The starting design is a 76-residue minibinder against a peptidyl-prolyl cis-trans isomerase from the PVC group of bacteria.

Target sequence: MDIRIVLKTSKGDIEATLFASKVPMTAANYLNLATKGFYDGLTFHRVIPDFMIQGGDPEGTGRGGPGYKFGDEFDPSLRHTKPGIFSMANSGPGTNGSQFFITHGPTIWLDGKHSVFGEVTKGMDVVNTISKGDKIVKIEILDSTTALFAAQSENLAKWNAVLKK

Starting binder sequence: MKFSKKEKKHGKKVYKNMKKYFEENPDEPVTNIPGMFVSPNGEPLYFPDGVPIDEFFRRMEKFVKKYLDSDDDDDD

The predicted pose of the binder on its target:
Amino acid sequence: MDIRIVLKTSKGDIEATLFASKVPMTAANYLNLATKGFYDGLTFHRVIPDFMIQGGDPEGTGRGGPGYKFGDEFDPSLRHTKPGIFSMANSGPGTNGSQFFITHGPTIWLDGKHSVFGEVTKGMDVVNTISKGDKIVKIEILDSTTALFAAQSENLAKWNAVLKK
Amino acid sequence: MKFSKKEKKHGKKVYKNMKKYFEENPDEPVTNIPGMFVSPNGEPLYFPDGVPIDEFFRRMEKFVKKYLDSDDDDDD
């Protein structure tokens, strides 16, 4: 079952659906970090006009992550075809961490290279207003994560061991 | 990889804006950037510490020339 969120930012709220049914590992990573407050107060450190907004780096530099990396998760039905796609930043195959981006428009050359895991359902005006340095205030989760986290328990155990340190 | 005329125009705008971004932010490492890490033949490219900015621009220029600057009569 896909999971709805509200990404509350310094410019307003962005409502989104995360595709936990098709990309459960990637969705579980994002939601686990959100429930632990990892994203709270982090910036959109990279905003490139007519392309995307990027955040989720605890260092705010482009180099940071959660202390672990995990594999890519590509579903052929999930593509960068429109504004408002949530997708994972990376530094090459299998290097997903905490950094993610939200597209301003179609970016189909990213298909098969970045794991799409969600889409904006309301608040593209907020996405389009976000500037470098704007903050993630909080991520509210509107649906239960219990089944998803149970299914991803082995990954979460590994990731949470790192996050506690 | 084939793009419509509209997609080619948008892609070139994205490249121009990405280049301007890193020229204006020279201290920001060129890593964790959407689209950086695939060779023309699909082989993965791994740069954990980031890529030199000149190499990043070279790869982007090669991509733009091959896929976004082609005229319709260059279609295979």

All structures here are modelled, and each effect reflects a computed assessment of the interface, with nothing measured.

The binder's first helix lies along the target's Ile48, Pro49, Asp50, Phe51 and Trp109, while binder Phe3 rests against target Ile108 and Trp109. The following loop hydrogen-bonds through its backbone to target Arg46, Gln54 and His114, and sets Pro34 among target Phe51, Met52, Phe101 and Leu110. Binder Glu28 forms salt bridges with target Arg46 and Lys132. Every swap below is in the binder.

## Round 1

With p.Glu7Phe + p.Ile33Met + p.Phe47Leu, computed binding is essentially unchanged, and the start remains the running best. Phe7 adds target Trp109 to the Ile108 contact that glutamate made. In the loop, flexible Met33 reaches target Arg46, Ile48 and Phe51, where isoleucine had only glancing contacts. Position 47 still just grazes target Ser91. Meanwhile, binder Phe3 loses target Trp109 and binder His10 loses target Asp50, so gains and losses may cancel.

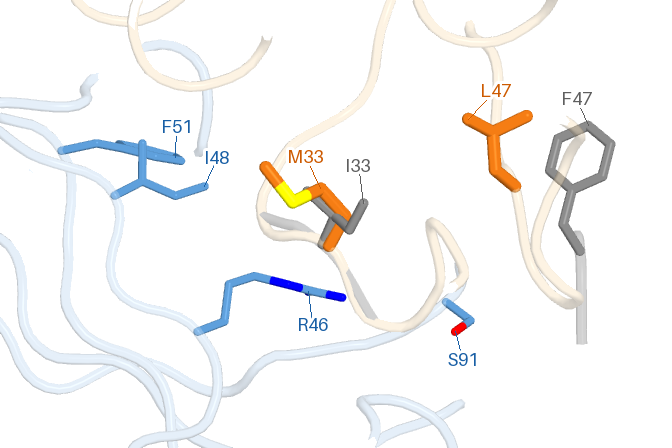
The swaps p.Ile33Met + p.Phe47Leu near target Arg46, Ile48, Phe51 and Ser91, with old side chains gray, new ones orange and target residues blue. These views use one predicted model apiece and draw its polar contacts as dashes; the text follows the consensus of the predictions, so the two can differ.

## Round 2

The combination p.Phe3Leu + p.Lys13Phe + p.Pro29Trp is predicted to weaken binding and is dropped. Leu3 keeps target Ile108 but misses Trp109. On the first helix, Phe13 still touches target Asp50 but cannot form lysine's salt bridge. Trp29 retains proline's contacts and adds packing and a backbone hydrogen bond with target Thr61. The lost aromatic contact and charge pair plausibly outweigh that addition.

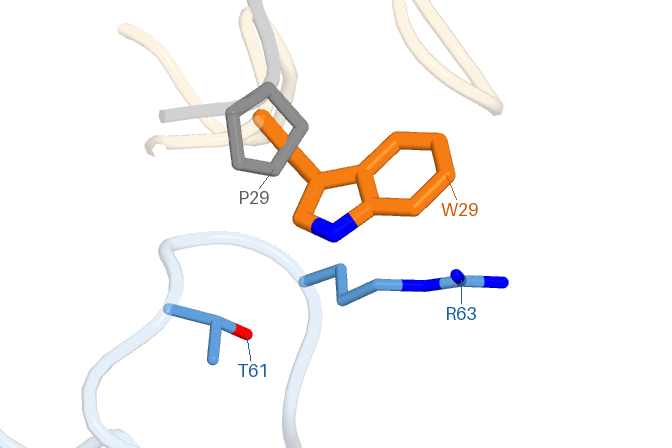
The swap p.Pro29Trp beside target Thr61 and Arg63.

## Round 3

On its own, p.Met36Pro gives a better predicted binder, which becomes the running best. Methionine at this loop position had no consistent partner, whereas proline sits against target Trp109. Proline rings pair well with aromatic faces and also restrict the backbone, so the gain may come from both packing and a steadier loop.

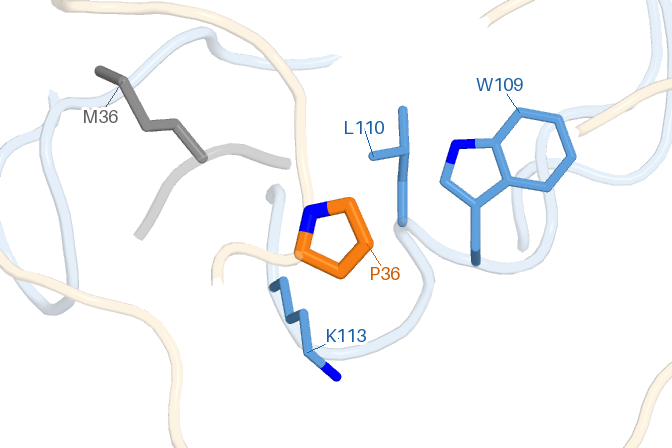
The swap p.Met36Pro near target Trp109, Leu110 and Lys113, with the old binder overlaid on the new pose.

## Round 4

Computed binding goes up with p.Ile33Met + p.Tyr46Val + p.Leu68Phe, and all three are carried forward. Position 33 trades a backbone hydrogen bond with target Asn90 for contact with target Arg46, Ile48 and Phe51, a largely nonpolar surface suited to methionine. Loop residue Val46 meets target Gly92, where tyrosine met Thr95. On the second helix, Phe68 reaches target Trp109, which leucine did not reliably do. Met33 also appeared in the neutral first round, so it cannot simply be given the credit.

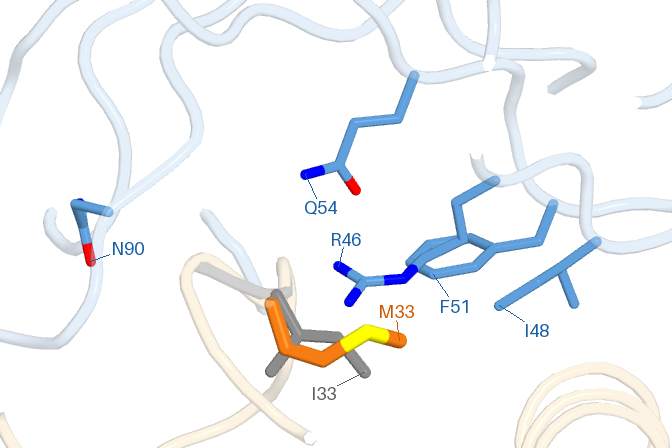
The swap p.Ile33Met among target Arg46, Ile48, Phe51, Gln54 and Asn90.

## Round 5

Predicted binding holds about level after p.Asn25Tyr + p.Thr31Asp + p.Asp49Ala, and these loop swaps are not kept. Tyr25 lies against target Lys132, which asparagine only brushed. Asp31 preserves the backbone bond to target Arg46 but loses threonine's hydrogen bonds to the backbone of target Gly62 and Arg63. Ala49 also gives up a bond to target Arg63. Binder Asn32 gains hydrogen bonds to target Ser91, perhaps offsetting the losses.

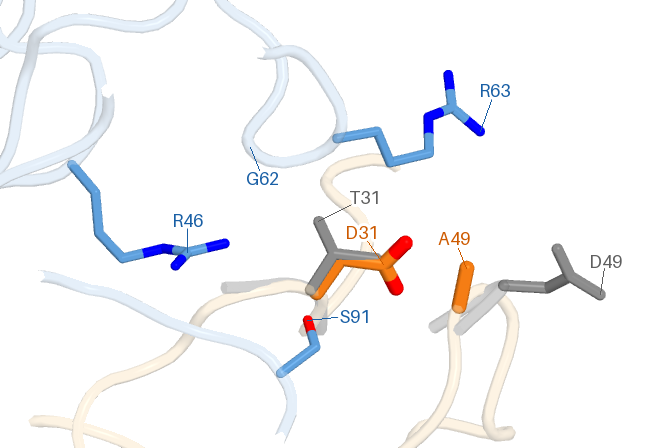
The swaps p.Thr31Asp + p.Asp49Ala near target Arg46, Gly62, Arg63 and Ser91.

## Round 6

Introducing p.Phe22Tyr + p.Pro29Lys + p.Met33Glu yields a much poorer predicted binder, and the running best stands. Tyr22 replaces packing against target Arg46 with a hydrogen bond, while Lys29 loses proline's hold on target Arg46 and Arg63. Glu33 abandons methionine's contacts for a backbone bond to target Asn90; a carboxylate probably fits poorly beside target Ile48 and Phe51. Binder Glu28 and Thr31 lose their bonds to target Arg46 too, suggesting that the loop's wider grip has loosened.

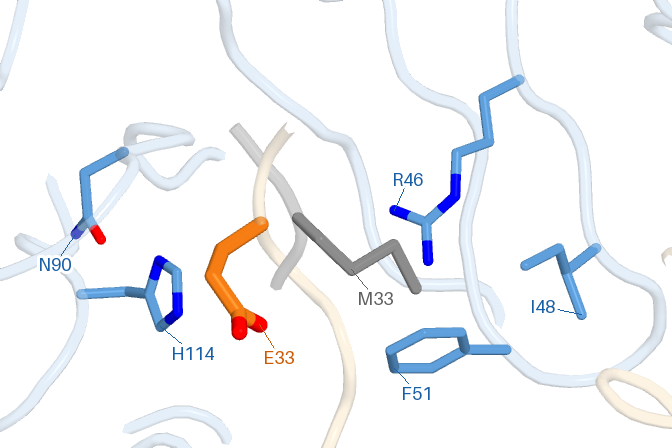
The swap p.Met33Glu with target Arg46, Ile48, Phe51, Asn90 and His114.

## Round 7

Next, p.Phe3Asn + p.Glu7Thr + p.Val14Met is predicted to impair binding greatly and is set aside. Small, polar Asn3 holds neither target Ile108 nor Trp109. On the first helix, Thr7 still meets target Ile108, and Met14 keeps valine's partners, target Phe51 and Trp109. Losing the ring at position 3 is the most visible explanation, though the longer methionine could also crowd its site.

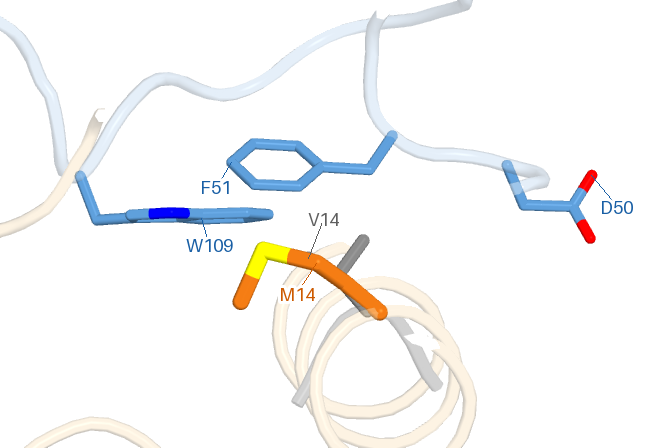
The swap p.Val14Met near target Asp50, Phe51 and Trp109.

## Round 8

Under p.Phe3Leu + p.Phe37Leu + p.Pro44Glu, predicted binding is weaker, so the running best is unchanged. Leu3 again touches target Ile108 without reaching Trp109. In the binder's strands, Leu37 picks up target Ser91, and Glu44 keeps proline's contact with target Pro93. Binder Met33 also slips off target Arg46. The recurring loss at position 3 suggests that leucine is an inadequate substitute for the ring, although it is never tested alone.

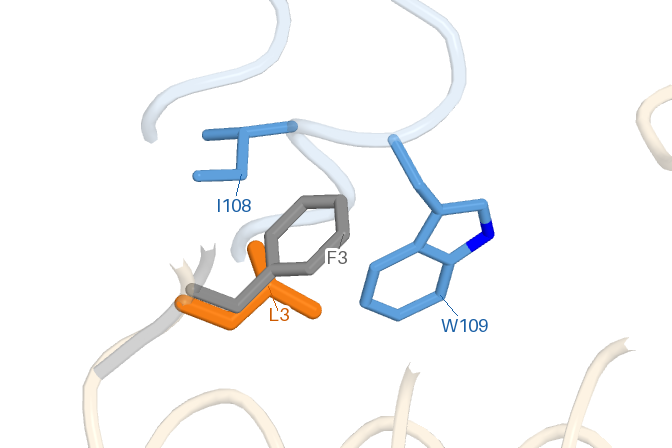
The swap p.Phe3Leu beside target Ile108 and Trp109.

## Round 9

The set p.His10Gln + p.Phe47Leu + p.Ser70Asn is predicted to strengthen binding and joins the running best. On the first helix, Gln10 retains histidine's hydrogen bond to the target Asp50 backbone and its contact with target Trp109, but sheds the bond to target Pro106 and the packing against Asp50. Leu47 skims target Ser91 as phenylalanine did, and position 70 has no lasting contact either way. The contacts do not explain this gain.

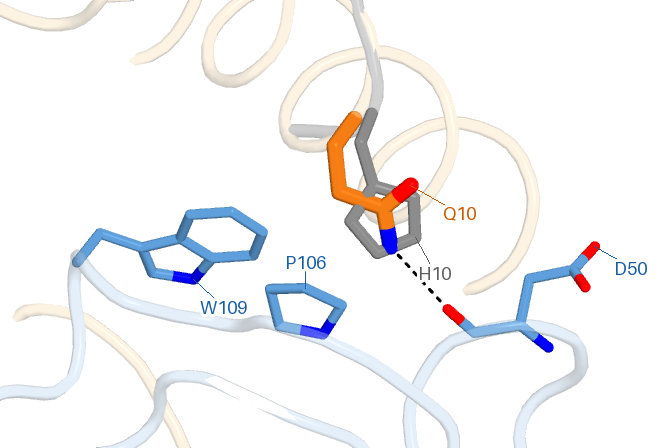
The swap p.His10Gln near target Asp50, Pro106 and Trp109.

## Round 10

Computed binding goes down sharply with p.Phe3His + p.Thr31Gln + p.Leu47Asp, and none is retained. His3 keeps target Ile108 but loses Trp109, so a smaller, more polar ring appears insufficient. Gln31 maintains the backbone bond to target Arg46 and hydrogen-bonds to target Arg63 instead of packing against it. Asp47 loses leucine's faint touch on target Ser91. Its new charge might also disturb the binder's own packing.

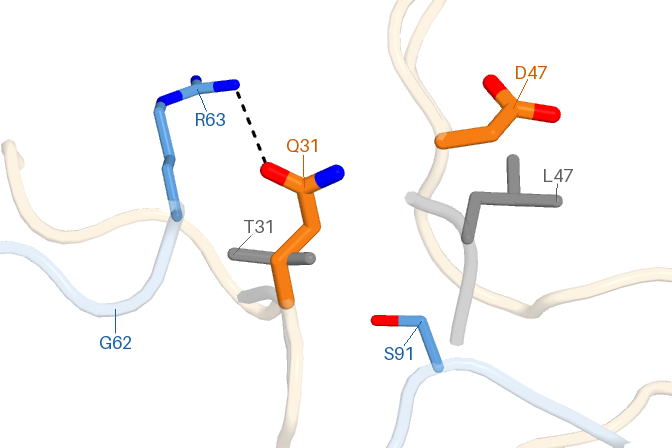
The swaps p.Thr31Gln + p.Leu47Asp near target Gly62, Arg63 and Ser91.

## Round 11

The single swap p.Asn17Ser leaves predicted binding about the same and is not adopted. Serine preserves this helix position's hydrogen bond to the target Pro49 backbone, while giving up asparagine's packing against Pro49 and its bond to target Asp50. Those extra contacts seem to add little.

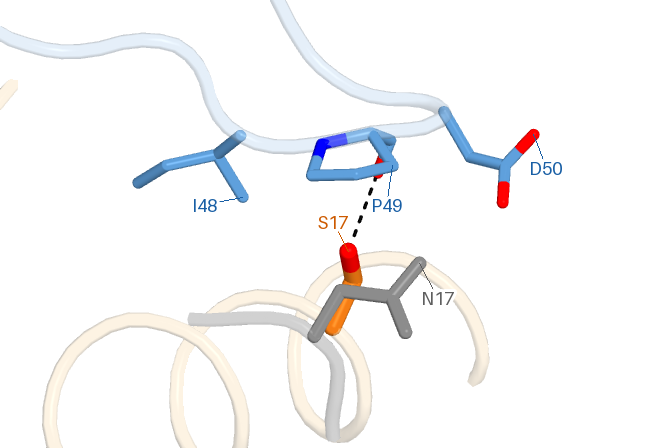
The swap p.Asn17Ser beside target Ile48, Pro49 and Asp50.

## Round 12

With p.Glu7Arg + p.Phe22Leu + p.Gly35Lys, predicted binding is far weaker, and the running best stays. Arg7 meets target Trp109 instead of Ile108, and Leu22 loses a marginal contact with target Arg46. The backbone bond at position 35 moves from target His114 to Trp109, while binder Phe3 loses both target Ile108 and Trp109. Glycine allows tight fits and unusual backbone angles, so a side chain here may displace the loop and its neighbours.

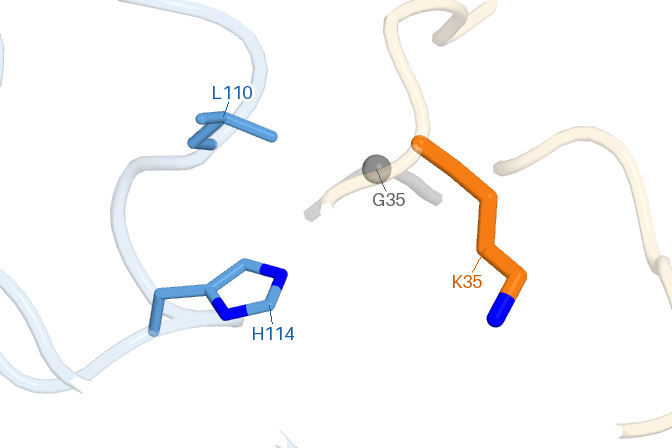
The swap p.Gly35Lys near target Leu110 and His114.

## Round 13

The swaps p.Phe3Tyr + p.Tyr21Phe + p.Pro36Gln make a poorer predicted binder and are discarded. Tyr3 retains both of phenylalanine's partners. On the first helix, Phe21 still lies against target Arg46 and Ile48, but without a hydroxyl it loses the hydrogen bonds to the target His45 backbone and Lys132. Binder Glu28 loses its salt bridge to that lysine as well. Gln36 meets target Gly92, where proline lightly touched target Trp109 and Lys113. The missing hydroxyl and a looser loop are both plausible causes.

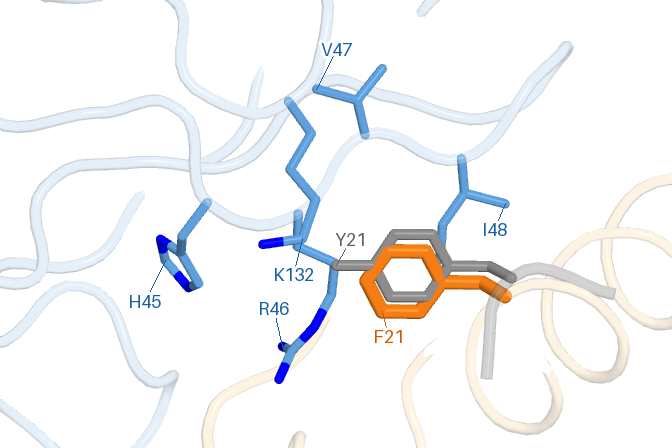
The swap p.Tyr21Phe with target His45, Arg46, Val47, Ile48 and Lys132.

## Round 14

Together, p.Val46Ile + p.Leu47Val + p.Phe68Leu are predicted to impair binding, so they go no further. Positions 46 and 47 keep their respective firm and faint contacts with target Ser91. Leu68, however, loses phenylalanine's contact with target Trp109, and binder Met33 leaves target Ile48 and Phe51. This fits round 4 in suggesting that an aromatic side chain helps the second helix reach the target.

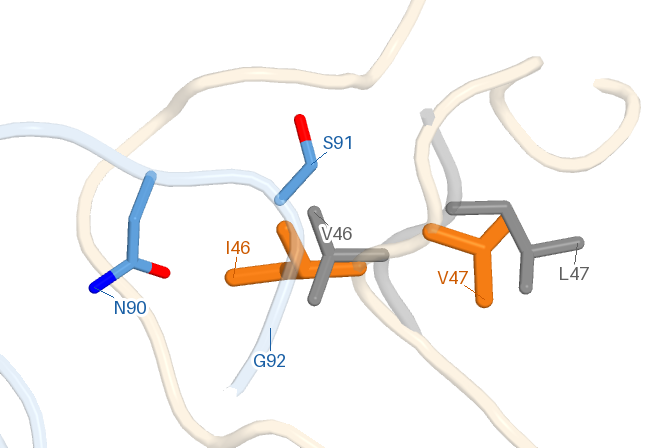
The swaps p.Val46Ile + p.Leu47Val near target Asn90, Ser91 and Gly92.

## Round 15

A large fall in computed binding follows p.Phe3Leu + p.Val14Leu + p.Gly35Gln, leaving the running best in place. Leu3 now has no stable target contact, while Leu14 keeps target Phe51 and Trp109. Like lysine before it, Gln35 bonds through its backbone to target Trp109 instead of His114. Binder Glu7 and Gln10 lose their target contacts too, suggesting that extra bulk at 14 or 35 may push the start of the helix away.

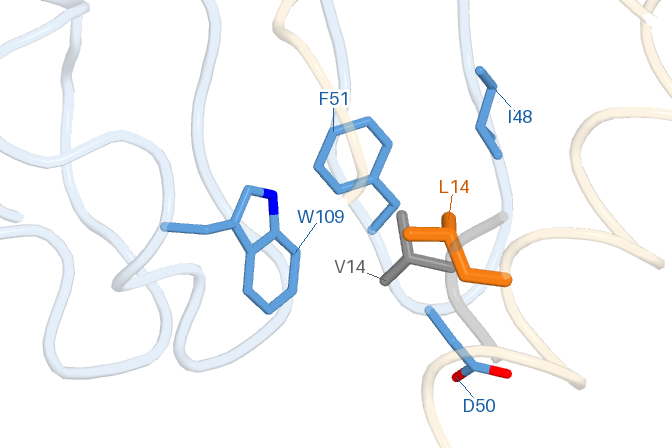
The swap p.Val14Leu among target Ile48, Asp50, Phe51 and Trp109.

## Round 16

Predicted binding is stronger with p.Met18Ile + p.Leu45Thr + p.Asp49Ala, making this the running best. On the first helix, Ile18 keeps methionine's partners, target Ile48 and Phe51, using a more rigid side chain. Strand position 45 stays clear of the target, and Ala49 grazes target Ser91 where aspartate grazed Arg63. Binder Tyr15 and Pro36 now settle against target Trp109, and binder Pro34 against target Phe51. Closer nonpolar packing may explain the gain, but no swap is isolated.

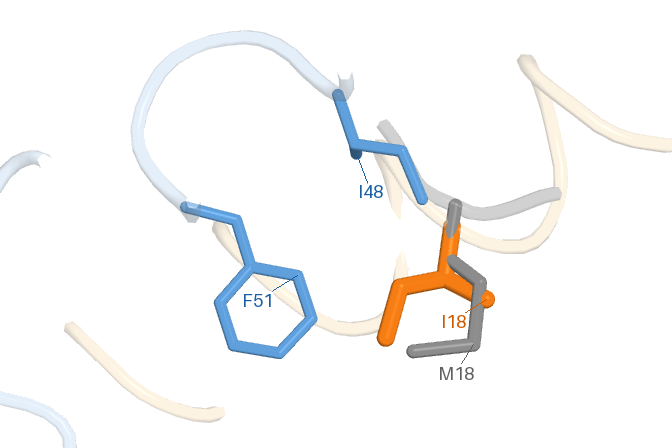
The swap p.Met18Ile beside target Ile48 and Phe51.

## Round 17

Applied to this background, p.Asn17Ser makes little difference to computed binding and is not kept. Both side chains hydrogen-bond to the target Pro49 backbone. Binder Phe63 gains contact with target Trp109 without evident benefit. As in round 11, either small hydrogen-bond donor seems adequate.

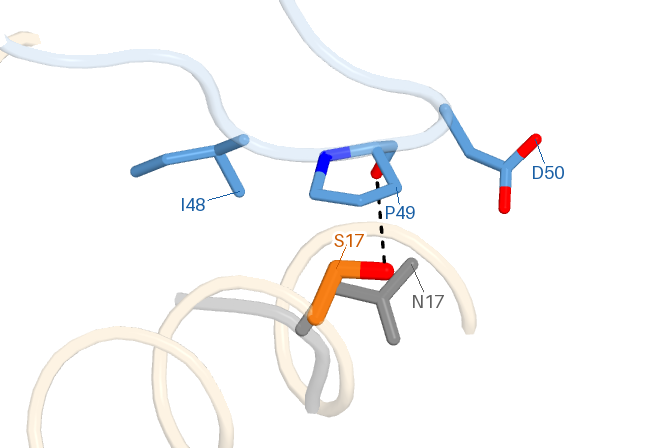
The swap p.Asn17Ser near target Ile48, Pro49 and Asp50.

## The final design

The overall best comes from round 16 and combines the swaps of rounds 3, 4, 9 and 16. It is a far better predicted binder than the start, with a confidently modelled interface.

Final binder sequence: MKFSKKEKKQGKKVYKNIKKYFEENPDEPVTNMPGPFVSPNGEPTVLPAGVPIDEFFRRMEKFVKKYFDNDDDDDD

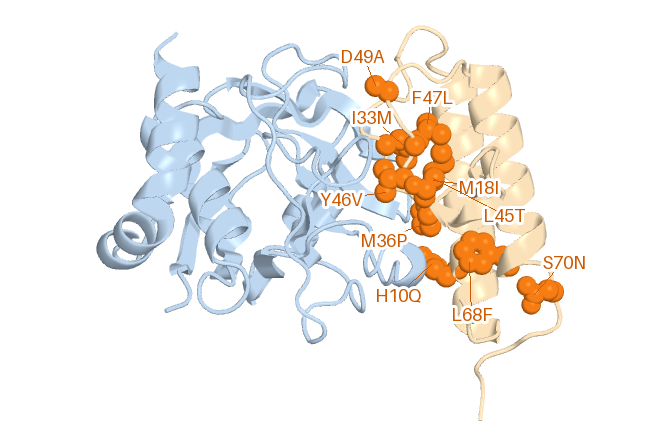
The final complex, with the target pale blue, the binder pale orange and side chains that differ from the start shown as orange spheres.

## What the predictions favor

The predictions favor nonpolar cover for target Ile108 and Trp109, with phenylalanine at binder positions 3 and 68, valine at 14 and proline at 36. Target Ile48 and Phe51 suit hydrophobic partners such as binder Ile18, Met33 and Pro34. Around target Arg46 and Lys132, the favored arrangement uses the binder's Tyr21 hydroxyl, Glu28 charge and loop backbone at 29, 31 and 32. Binder Gln10 and Lys13 provide a hydrogen bond and a salt bridge to target Asp50, while position 17 accepts asparagine or serine.

Designs fare worse in the predictions when they shrink Phe3, enlarge Val14, replace Gly35 or Pro29, put an acid at binder position 33 or 47, or remove the Tyr21 hydroxyl or Lys13 charge. These cautions are inferred from grouped swaps; only proline at 36 shows a predicted benefit in isolation.